Target, the DUF5655 domain-containing protein from Acidimicrobiales bacterium (possibly one domain of it): MCSPGLSLDDYFASAKPWEEPIFTVVRDHIATLGPVIVDPLRMGIKFKNGPMFLQLRSMKKWVALGFSLGTRLTSDRLSRKVIDYNNKYFHVINIDDPAMIDDEILGWITQAYHFVGGTHHDRPGSDPMVPDDIDDDLFNGKRS
Starting binder, a minibinder of 85 residues: MPIRLLLLSGAFVILPGLSDEEEARFIEYVEAMLEARERGEPATEPEAKLEELYRRWKARNGGQVIIVPDSVFYEMRERYRAALQ

A model of the two together, with the target as the first chain:
């Protein structure tokens, strides 16, 4: 028997209080782009246009906003080194205030949506956008 | 096949796997909700019915939804209305 996945309301019932306002800003933007599969999991929410293009990962004191592009950004807004996966470049920005999500970040989300959805039809074989082994201590700014 | 906005979401969503009867009820409730909102009135009854339909769907499904632009909902609504005539 397959377990059902989480729903959005189940996810937010146990989520940290800052996660839903951040999700709401992202949700309002992606609703203008096209169909987006929303996949709530225990550690965060994945957003898919076919492959995943965006992830909001729950951290101790922030949300790690991760997105994949076909090119490597050199912005100092990035919170981690860009991860290279089979010609995809995964970027992470730590968000602790929904107001941090400005037109620049929304624009990168838009680019990620279109990158995974249609501009690269010679598909790579694998698709994990965010490795499960991202170091939570590094994201929350302390070592345990 | 747009659905009622989830309490946590302000966007239209599609619930994959609705039966034909459930889809018809969904469209009916969404239309009632939109009519009430256009008149500036509370949509309490249609929103409650949408919530009940969502709860039953969730009990048998994985909880994944598809968020869609408003234009997708309006196109589906017009097709549904045309099929009723």
């Amino acid at each position: 028997m397959c377990s059902p996945g989480l729903s959005l309301d189940d996810y937010f019932a146990s989520a940290k209080p800052w996660e839903e306002p951040i999700f709401t800003v992202v949700r309002d933007h992606i609703a203008t782009l096209g169909p987006v599969i929303v996949d709530p999991l225990r550690m965060g929410i994945k957003f898919k246009n076919g492959p995943m293009f965006l992830q909001l990962r729950s951290m101790k004191k922030w949300v790690a906003l991760g997105f994949s592009l076909g090119t490597r950004l050199t912005s100092d807004r990035l919170s981690r080194k860009v991860i290279d996966y089979n010609n995809k470049y995964f970027h992470v920005i730590n968000i602790d205030d929904p107001a941090m999500i400005d037109d620049e970040i929304l624009g990168w989300i838009t680019q990620a949506y279109h990158f995974v959805g249609g501009t690269h039809h010679d598909r790579p074989g694998s698709d994990p956008m965010v490795p499960d082994d991202i170091d939570d201590d590094l994201f929350n700014g302390k070592r345990s | 096949m747009p659905i009622r906005l989830l309490l946590l979401s302000g966007a239209f969503v599609i619930l994959p796997g609705l039966s034909d009867e459930e889809e018809a009820r969904f469209i009916e409730y969404v239309e009632a909700m939109l009519e009430a909102r256009e008149r500036g009135e509370p949509a309490t009854e249609p929103e409650a019915k949408l919530e009940e339909l969502y709860r039953r769907w969730k009990a048998r499904n994985g909880g994944q939804v598809i968020i869609v632009p408003d234009s997708v909902f309006y196109e589906m609504r017009e097709r549904y209305r045309a099929a009723l005539q």

Every effect described here rests on how a structure prediction model scores the interface, so structures and outcomes alike are computed, not measured.

## Step 1: I66R

What happens when a greasy side chain on the binder's edge strand becomes a long, charged one? The first substitution, I66R, falls on strand 2 of the binder, where I66 rests against the target's P35. The starting design serves as the reference.

The substitution is expected to reduce affinity strongly, so the reference stays as it is. The model finds no placement of the variant it can trust, so no new contacts can be read. A likely reason is that arginine brings a positive charge to a spot where isoleucine offered the target's proline a greasy surface.

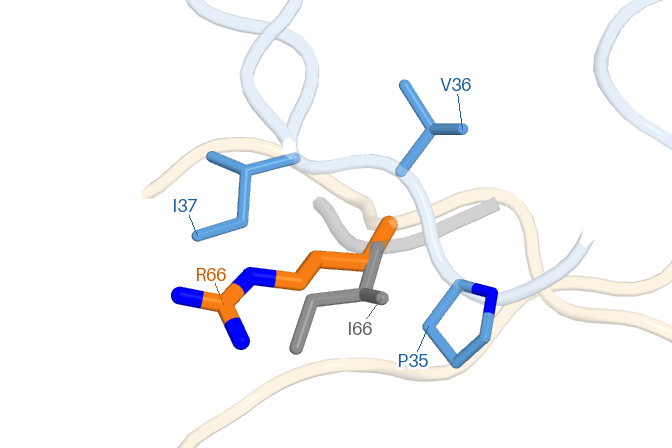
I66R, with the variant laid onto the earlier design's pose: old side chain gray, new one orange, and the target's P35, V36 and I37 blue. The close-ups each come from a single predicted structure, whose polar contacts are dashed; the description keeps to bonds found in a majority of the models.

## Step 2: K58Y and G62L

Can an aromatic ring stand in for a lysine that faces two acids? K58, on the binder's helix 3, forms salt bridges with the target's D9 and D10 and also touches S7. The step pairs K58Y with G62L, a substitution in the nearby loop, where G62 only grazes the target's G5, L6 and S7.

Together the two are expected to reduce affinity by a wide margin, and the reference is kept. The predicted pose is too uncertain to show what either new residue does. Tyrosine carries no positive charge to pair with the aspartates, which probably matters, but the step cannot separate that loss from the effect of a bulky leucine at 62.

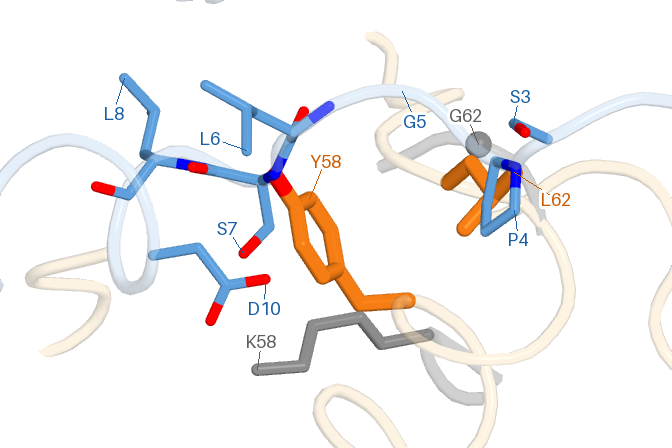
K58Y and G62L, with the variant laid onto the earlier design's pose, near the target's S7 and D10.

## Step 3: I67V

How much does one carbon matter? I67 sits beside I66 on strand 2. Its side chain lies against the target's A31 and V38, while its backbone hydrogen-bonds with the backbone of V36. I67V keeps the greasy character and trims the size.

This substitution is expected to reduce affinity, though less severely than the two previous steps, and the reference does not change. The variant's contacts cannot be read with confidence. Since valine is as nonpolar as isoleucine but smaller, the likeliest cause is a loss of greasy contact area.

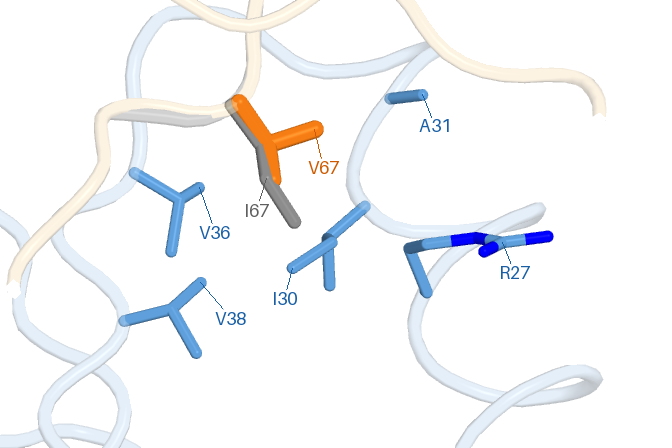
I67V beside the target's A31, V36 and V38.

## Step 4: L8R

Does a charge do any harm where the binder has no firm contact? L8 lies in a loop near the binder's start and has no lasting contact with the target in the reference. L8R puts an arginine there.

Predicted affinity stays about the same, so the substitution is not carried forward. In the model, R8 comes close to the target's R27. Two positive charges should repel rather than attract, which may be why the longer side chain brings no benefit.

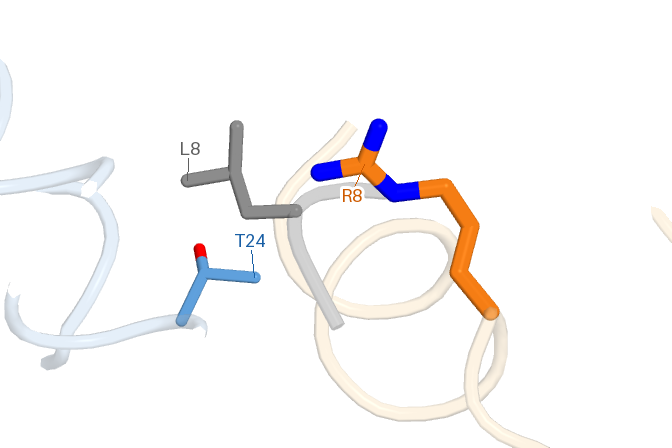
L8R, with the old binder laid onto the new pose, near the target's T24.

## Step 5: P16L

Can a loop residue that touches nothing be put to use? P16 sits in a binder loop and makes no lasting contact with the target. P16L swaps its compact ring for a longer greasy chain.

The substitution is expected to enhance affinity, and the design carrying L16 becomes the new reference. L16 now reaches the target's I37, a greasy match that plausibly accounts for some of the gain. Contacts also appear at unchanged binder residues: L8 meets R27, A11 meets A31, and the side chain of V65 meets V38.

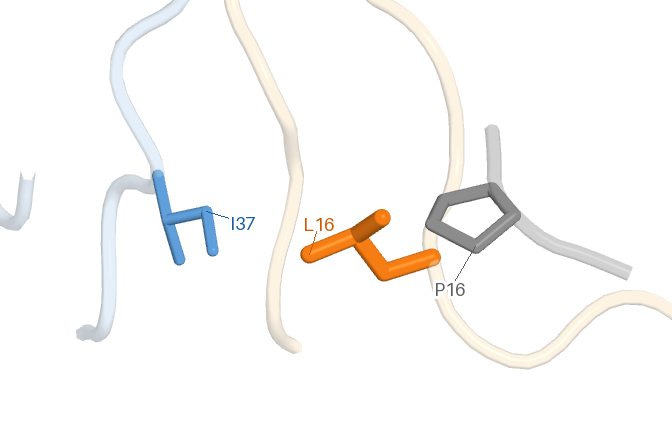
P16L beside the target's I37.

## Step 6: M1I, N61D and I67L

If valine is too small at position 67, does leucine, the same size as isoleucine but differently branched, do the job? In the reference, I67 touches the target's R27, A31 and V38, with its backbone bonded to V36. I67L arrives with M1I, at a terminal residue that touches nothing, and N61D, in a loop where N61 meets the target's P4.

The trio is expected to reduce affinity strongly, and the reference holds. L67 keeps the backbone bond to V36 and the contact with V38, but it exchanges R27 and A31 for I30. D61 loses P4, I1 still touches nothing, and L16 lets go of I37. The altered shape at 67 may contribute, but with three substitutions made at once the blame cannot be assigned.

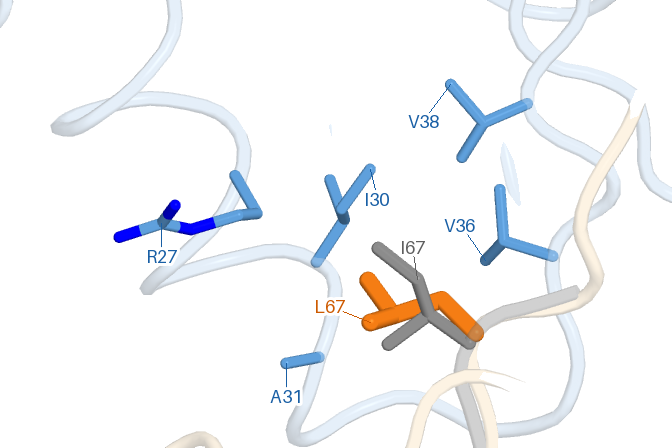
I67L beside the target's I30, A31 and V38.

## Step 7: I66R

Does arginine at 66 fare differently now that L16 is in place? I66 touches both P35 and I37 of the target in this reference, and I66R is tried again, alone.

It is again expected to reduce affinity strongly, so I66 remains. As before, the model offers no dependable view of the arginine's contacts. The inference from the first step still fits: a charged side chain is a poor replacement beside a greasy proline and isoleucine.

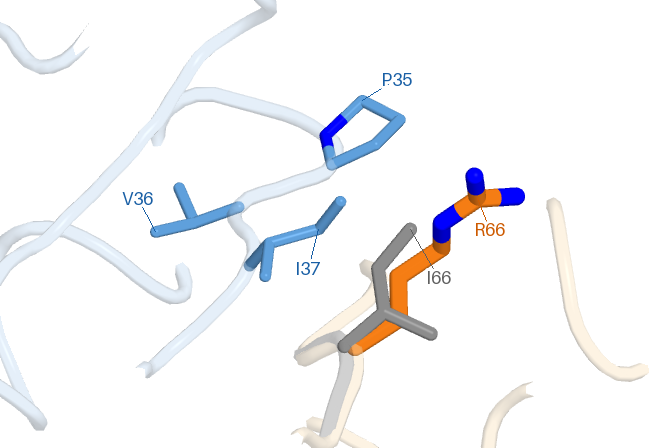
I66R near the target's P35, V36 and I37.

## Step 8: L8D, N61S and I66W

Would a large aromatic side chain suit position 66 better than a charged one? I66W replaces the isoleucine that touches P35 and I37. With it come L8D, where L8 lies against the target's R27, and N61S, where N61 meets P4.

The combination is expected to reduce affinity, and the reference is retained. W66 keeps I37 but loses P35, while D8 and S61 make no lasting contact. Tryptophan is greasy, so its bulk is the likelier difficulty at 66, although the contacts lost at 8 and 61 could be equally to blame.

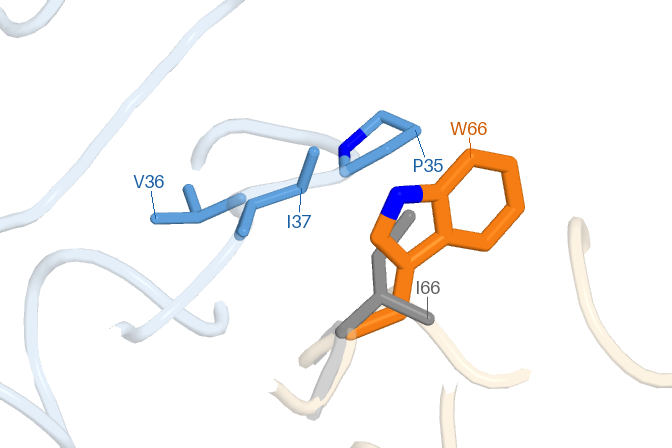
I66W near the target's P35 and I37.

## Step 9: M1E, L8Q and L16I

Is leucine at 16 interchangeable with its isomer? L16I changes the residue that reaches the target's I37. L8Q replaces the leucine resting on R27, and M1E puts an acid at the terminus, where M1 touches nothing.

Predicted affinity drops sharply for this set, and none of it is kept. The pose is too uncertain for the new contacts to be described. Glutamine is more polar than leucine and may give up greasy contact at 8, but the step isolates none of the three.

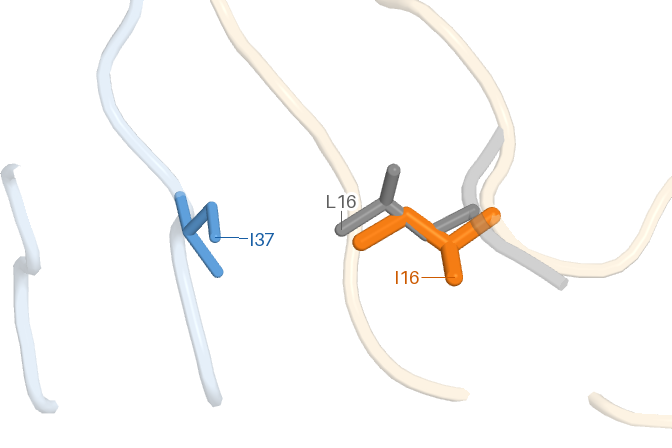
L16I beside the target's I37.

## Step 10: I3A, E23R and Y80A

Can substitutions away from the interface change the prediction? I3 on helix 1, E23 on helix 2 and Y80 on helix 4 all lack lasting contact with the target. I3A and Y80A cut side chains down to a methyl group, while E23R reverses a charge.

The set is expected to enhance affinity, and all three substitutions pass into the new reference. Yet A3, R23 and A80 touch the target no more than their predecessors did. The contacts do not explain the gain, nor do they show which substitution matters.

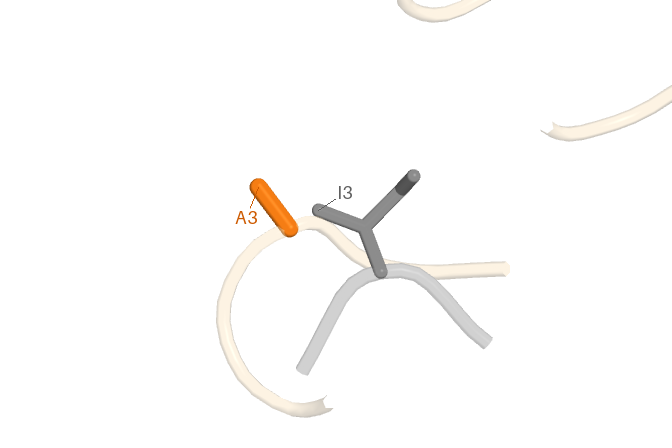
I3A, with the old binder laid onto the new pose; no target residue is close enough to be drawn.

## Step 11: A11E, K58Q and P69Y

Is a polar side chain enough at 58, or must it be charged? K58Q keeps a chain able to hydrogen-bond but removes the charge that pairs with the target's D9 and D10. A11E alters a strand 1 residue lying on A31, and P69Y alters a strand 2 residue lying on G34 and P35.

Together they are expected to reduce affinity strongly, leaving the reference unchanged. No contacts can be assigned with confidence. Losing the lysine's charge opposite two acids is a reasonable suspect, as it was with tyrosine, but A11E and P69Y disturb contact sites of their own.

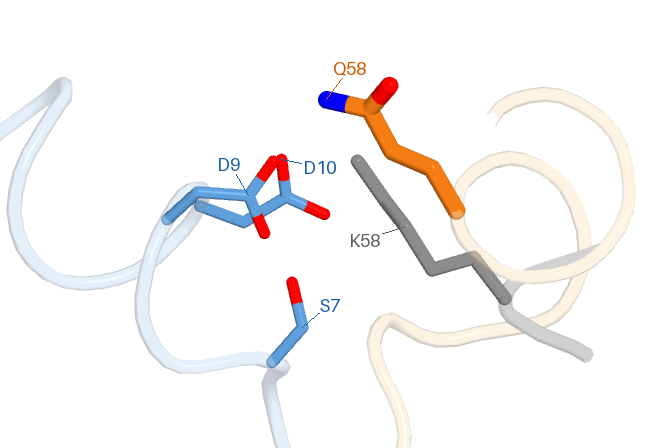
K58Q, with the variant laid onto the earlier design's pose, near the target's S7, D9 and D10.

## Step 12: V30L, G63S and V65T

What if the strand and the loop leading into it both become more polar? V65, on strand 2, pairs backbone to backbone with the target's V38 and also touches it with its side chain. V65T makes that side chain partly polar. G63S adds a small hydroxyl-bearing side chain in the loop, where G63 lies lightly near L6, S7, L8, V38 and P40. V30L enlarges a helix 2 residue that has no target contact.

The trio is expected to reduce affinity by a large amount, and the reference stands. The variant's pose is not reliable enough to read. Threonine is a less greasy partner for V38 than valine, which may hurt, but the other two substitutions cannot be cleared.

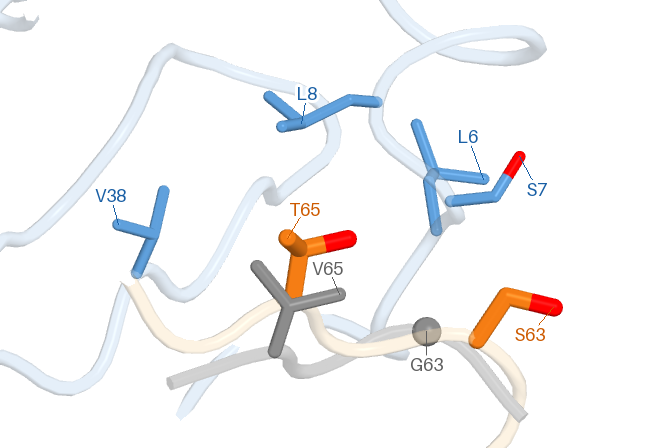
V65T and G63S near the target's L6, S7, L8 and V38.

## Step 13: I66R

Do the substitutions at 3, 23 and 80 make room for arginine at 66? In the current reference, I66 touches the target's I37. I66R is again the only substitution.

A strong reduction in affinity is predicted once more, so the isoleucine stays. This time the contact can be seen: R66 lies against P35 instead of I37. Touching the target is evidently not enough, and the likely cost remains that of a charge in greasy surroundings.

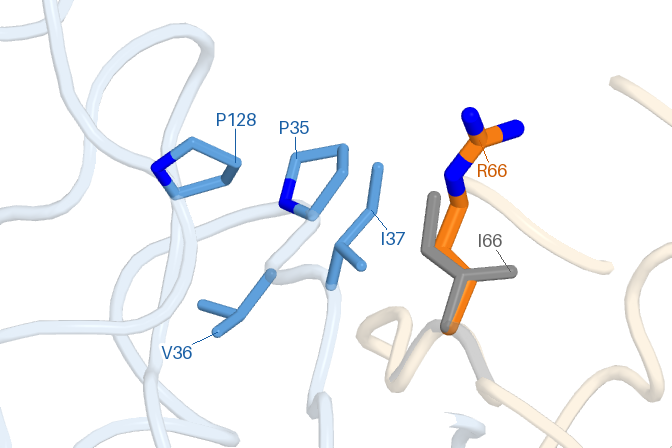
I66R near the target's P35, V36, I37 and P128.

## Step 14: Y54L

Which part of a tyrosine counts, its bulk or its hydroxyl? Y54, on helix 3, both hydrogen-bonds to the target's D9 and rests against it. Y54L leaves a greasy side chain that cannot hydrogen-bond.

Alone, this substitution is expected to reduce affinity greatly, and Y54 is retained. L54 has no lasting contact with the target, and I67 also loses its touch on R27. The simplest inference is that an aspartate gains little from a purely greasy neighbor.

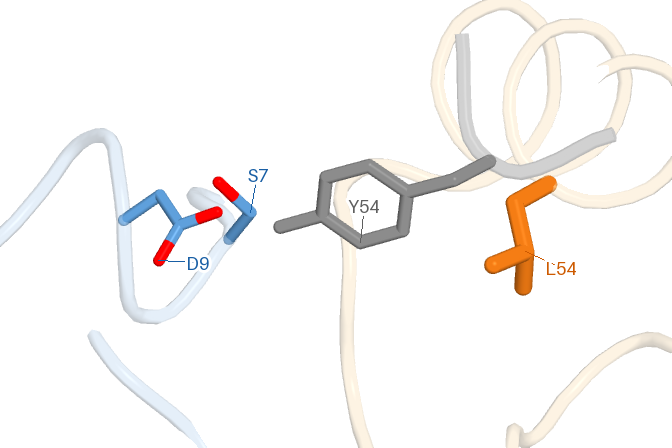
Y54L near the target's S7 and D9.

## Step 15: R4D and I66L

Arginine and tryptophan have been tried at 66, so what of a side chain the same size as isoleucine? I66L replaces the residue touching I37. It is paired with R4D on helix 1, which removes an arginine that forms a salt bridge with the target's E20.

The pair is expected to enhance affinity, and both substitutions enter the new reference. L66 touches P35, V36 and I37, while D4 has no lasting contact. The broader greasy contact at 66 is a plausible source of the gain, whereas the lost salt bridge offers no obvious benefit. Their separate effects remain untested.

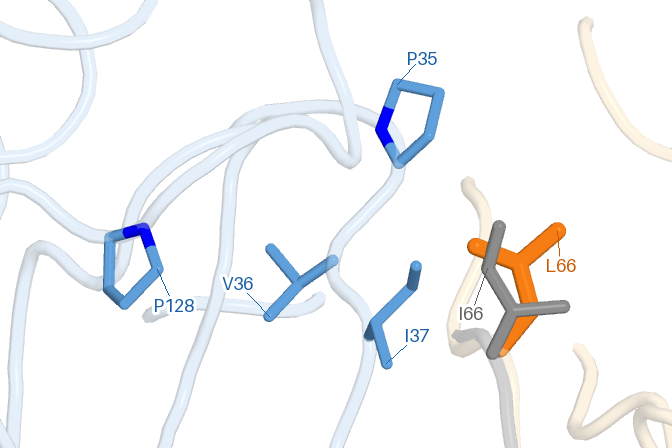
I66L near the target's P35, V36, I37 and P128.

## Step 16: G63S

How does serine at 63 behave on its own? G63S was seen earlier alongside V30L and V65T. Here it is the sole substitution, replacing a glycine that lies lightly near the target's L6, S7, V38 and P40.

It is expected to enhance affinity, and S63 joins the reference. The serine settles against G5 and L6, probably because it has a side chain to offer where glycine has none. Elsewhere P69 gains T32 and A11 loses A31. The result suggests that serine was not the main fault in the earlier trio, though the reference has changed since then.

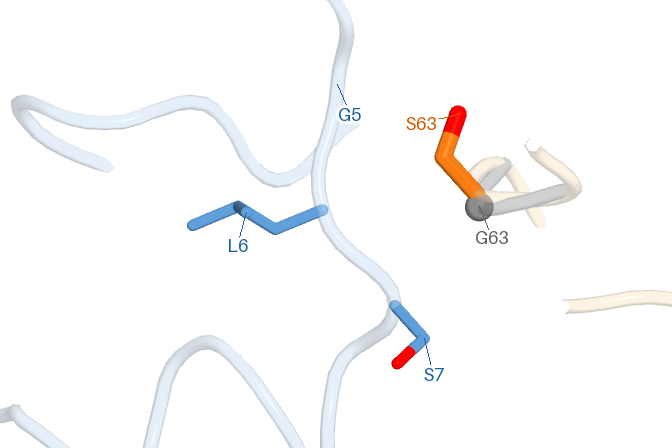
G63S near the target's G5, L6 and S7.

## Where do the steps lead?

The last reference is the overall best. It carries I3A, R4D, P16L, E23R, G63S, I66L and Y80A, and its affinity is expected to be far higher than that of the starting design.

Final binder: MPADLLLLSGAFVILLGLSDEERARFIEYVEAMLEARERGEPATEPEAKLEELYRRWKARNGSQVLIVPDSVFYEMRERARAALQ

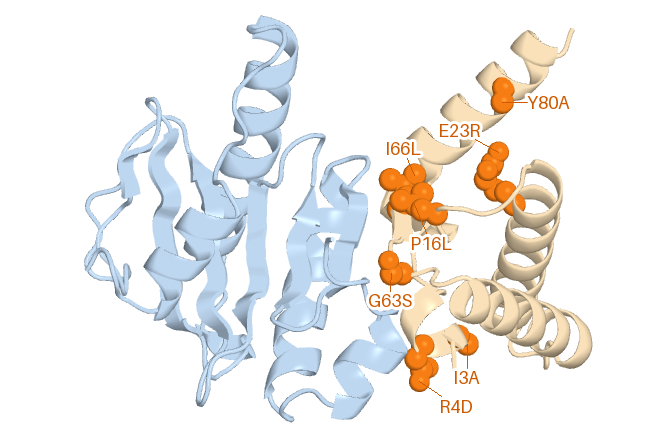
The whole final complex, target pale blue and binder pale orange, with the side chains that differ from the start shown as orange spheres.

## What does this target want from a binder?

The predictions favor a greasy strand along the target's 35 to 38 stretch. Binder residues 65 and 67 pair with it through their backbones, and their side chains should stay nonpolar. At 67, isoleucine is the best residue tried: valine alone is predicted to be worse, and leucine fails in company. Valine at 65 is worth keeping, though threonine was tested only within a trio.

At 66, leucine is favored, with the caveat that it arrived with R4D. Arginine is the clearest thing to avoid, having failed alone against three references, and tryptophan looks unpromising. In the loops, leucine at 16 suits I37, and a small serine at 63 suits G5 and L6.

The target's acidic patch, D9 and D10, asks for something else. Tyrosine at 54 is strongly supported by a single substitution. Lysine at 58 supplies the matching positive charge, and both sets that removed it are predicted to be much worse, though never with that change alone.

Some gains remain unexplained. The changes at 3, 23 and 80 help as a group without touching the target, so they are better kept together than turned into a rule.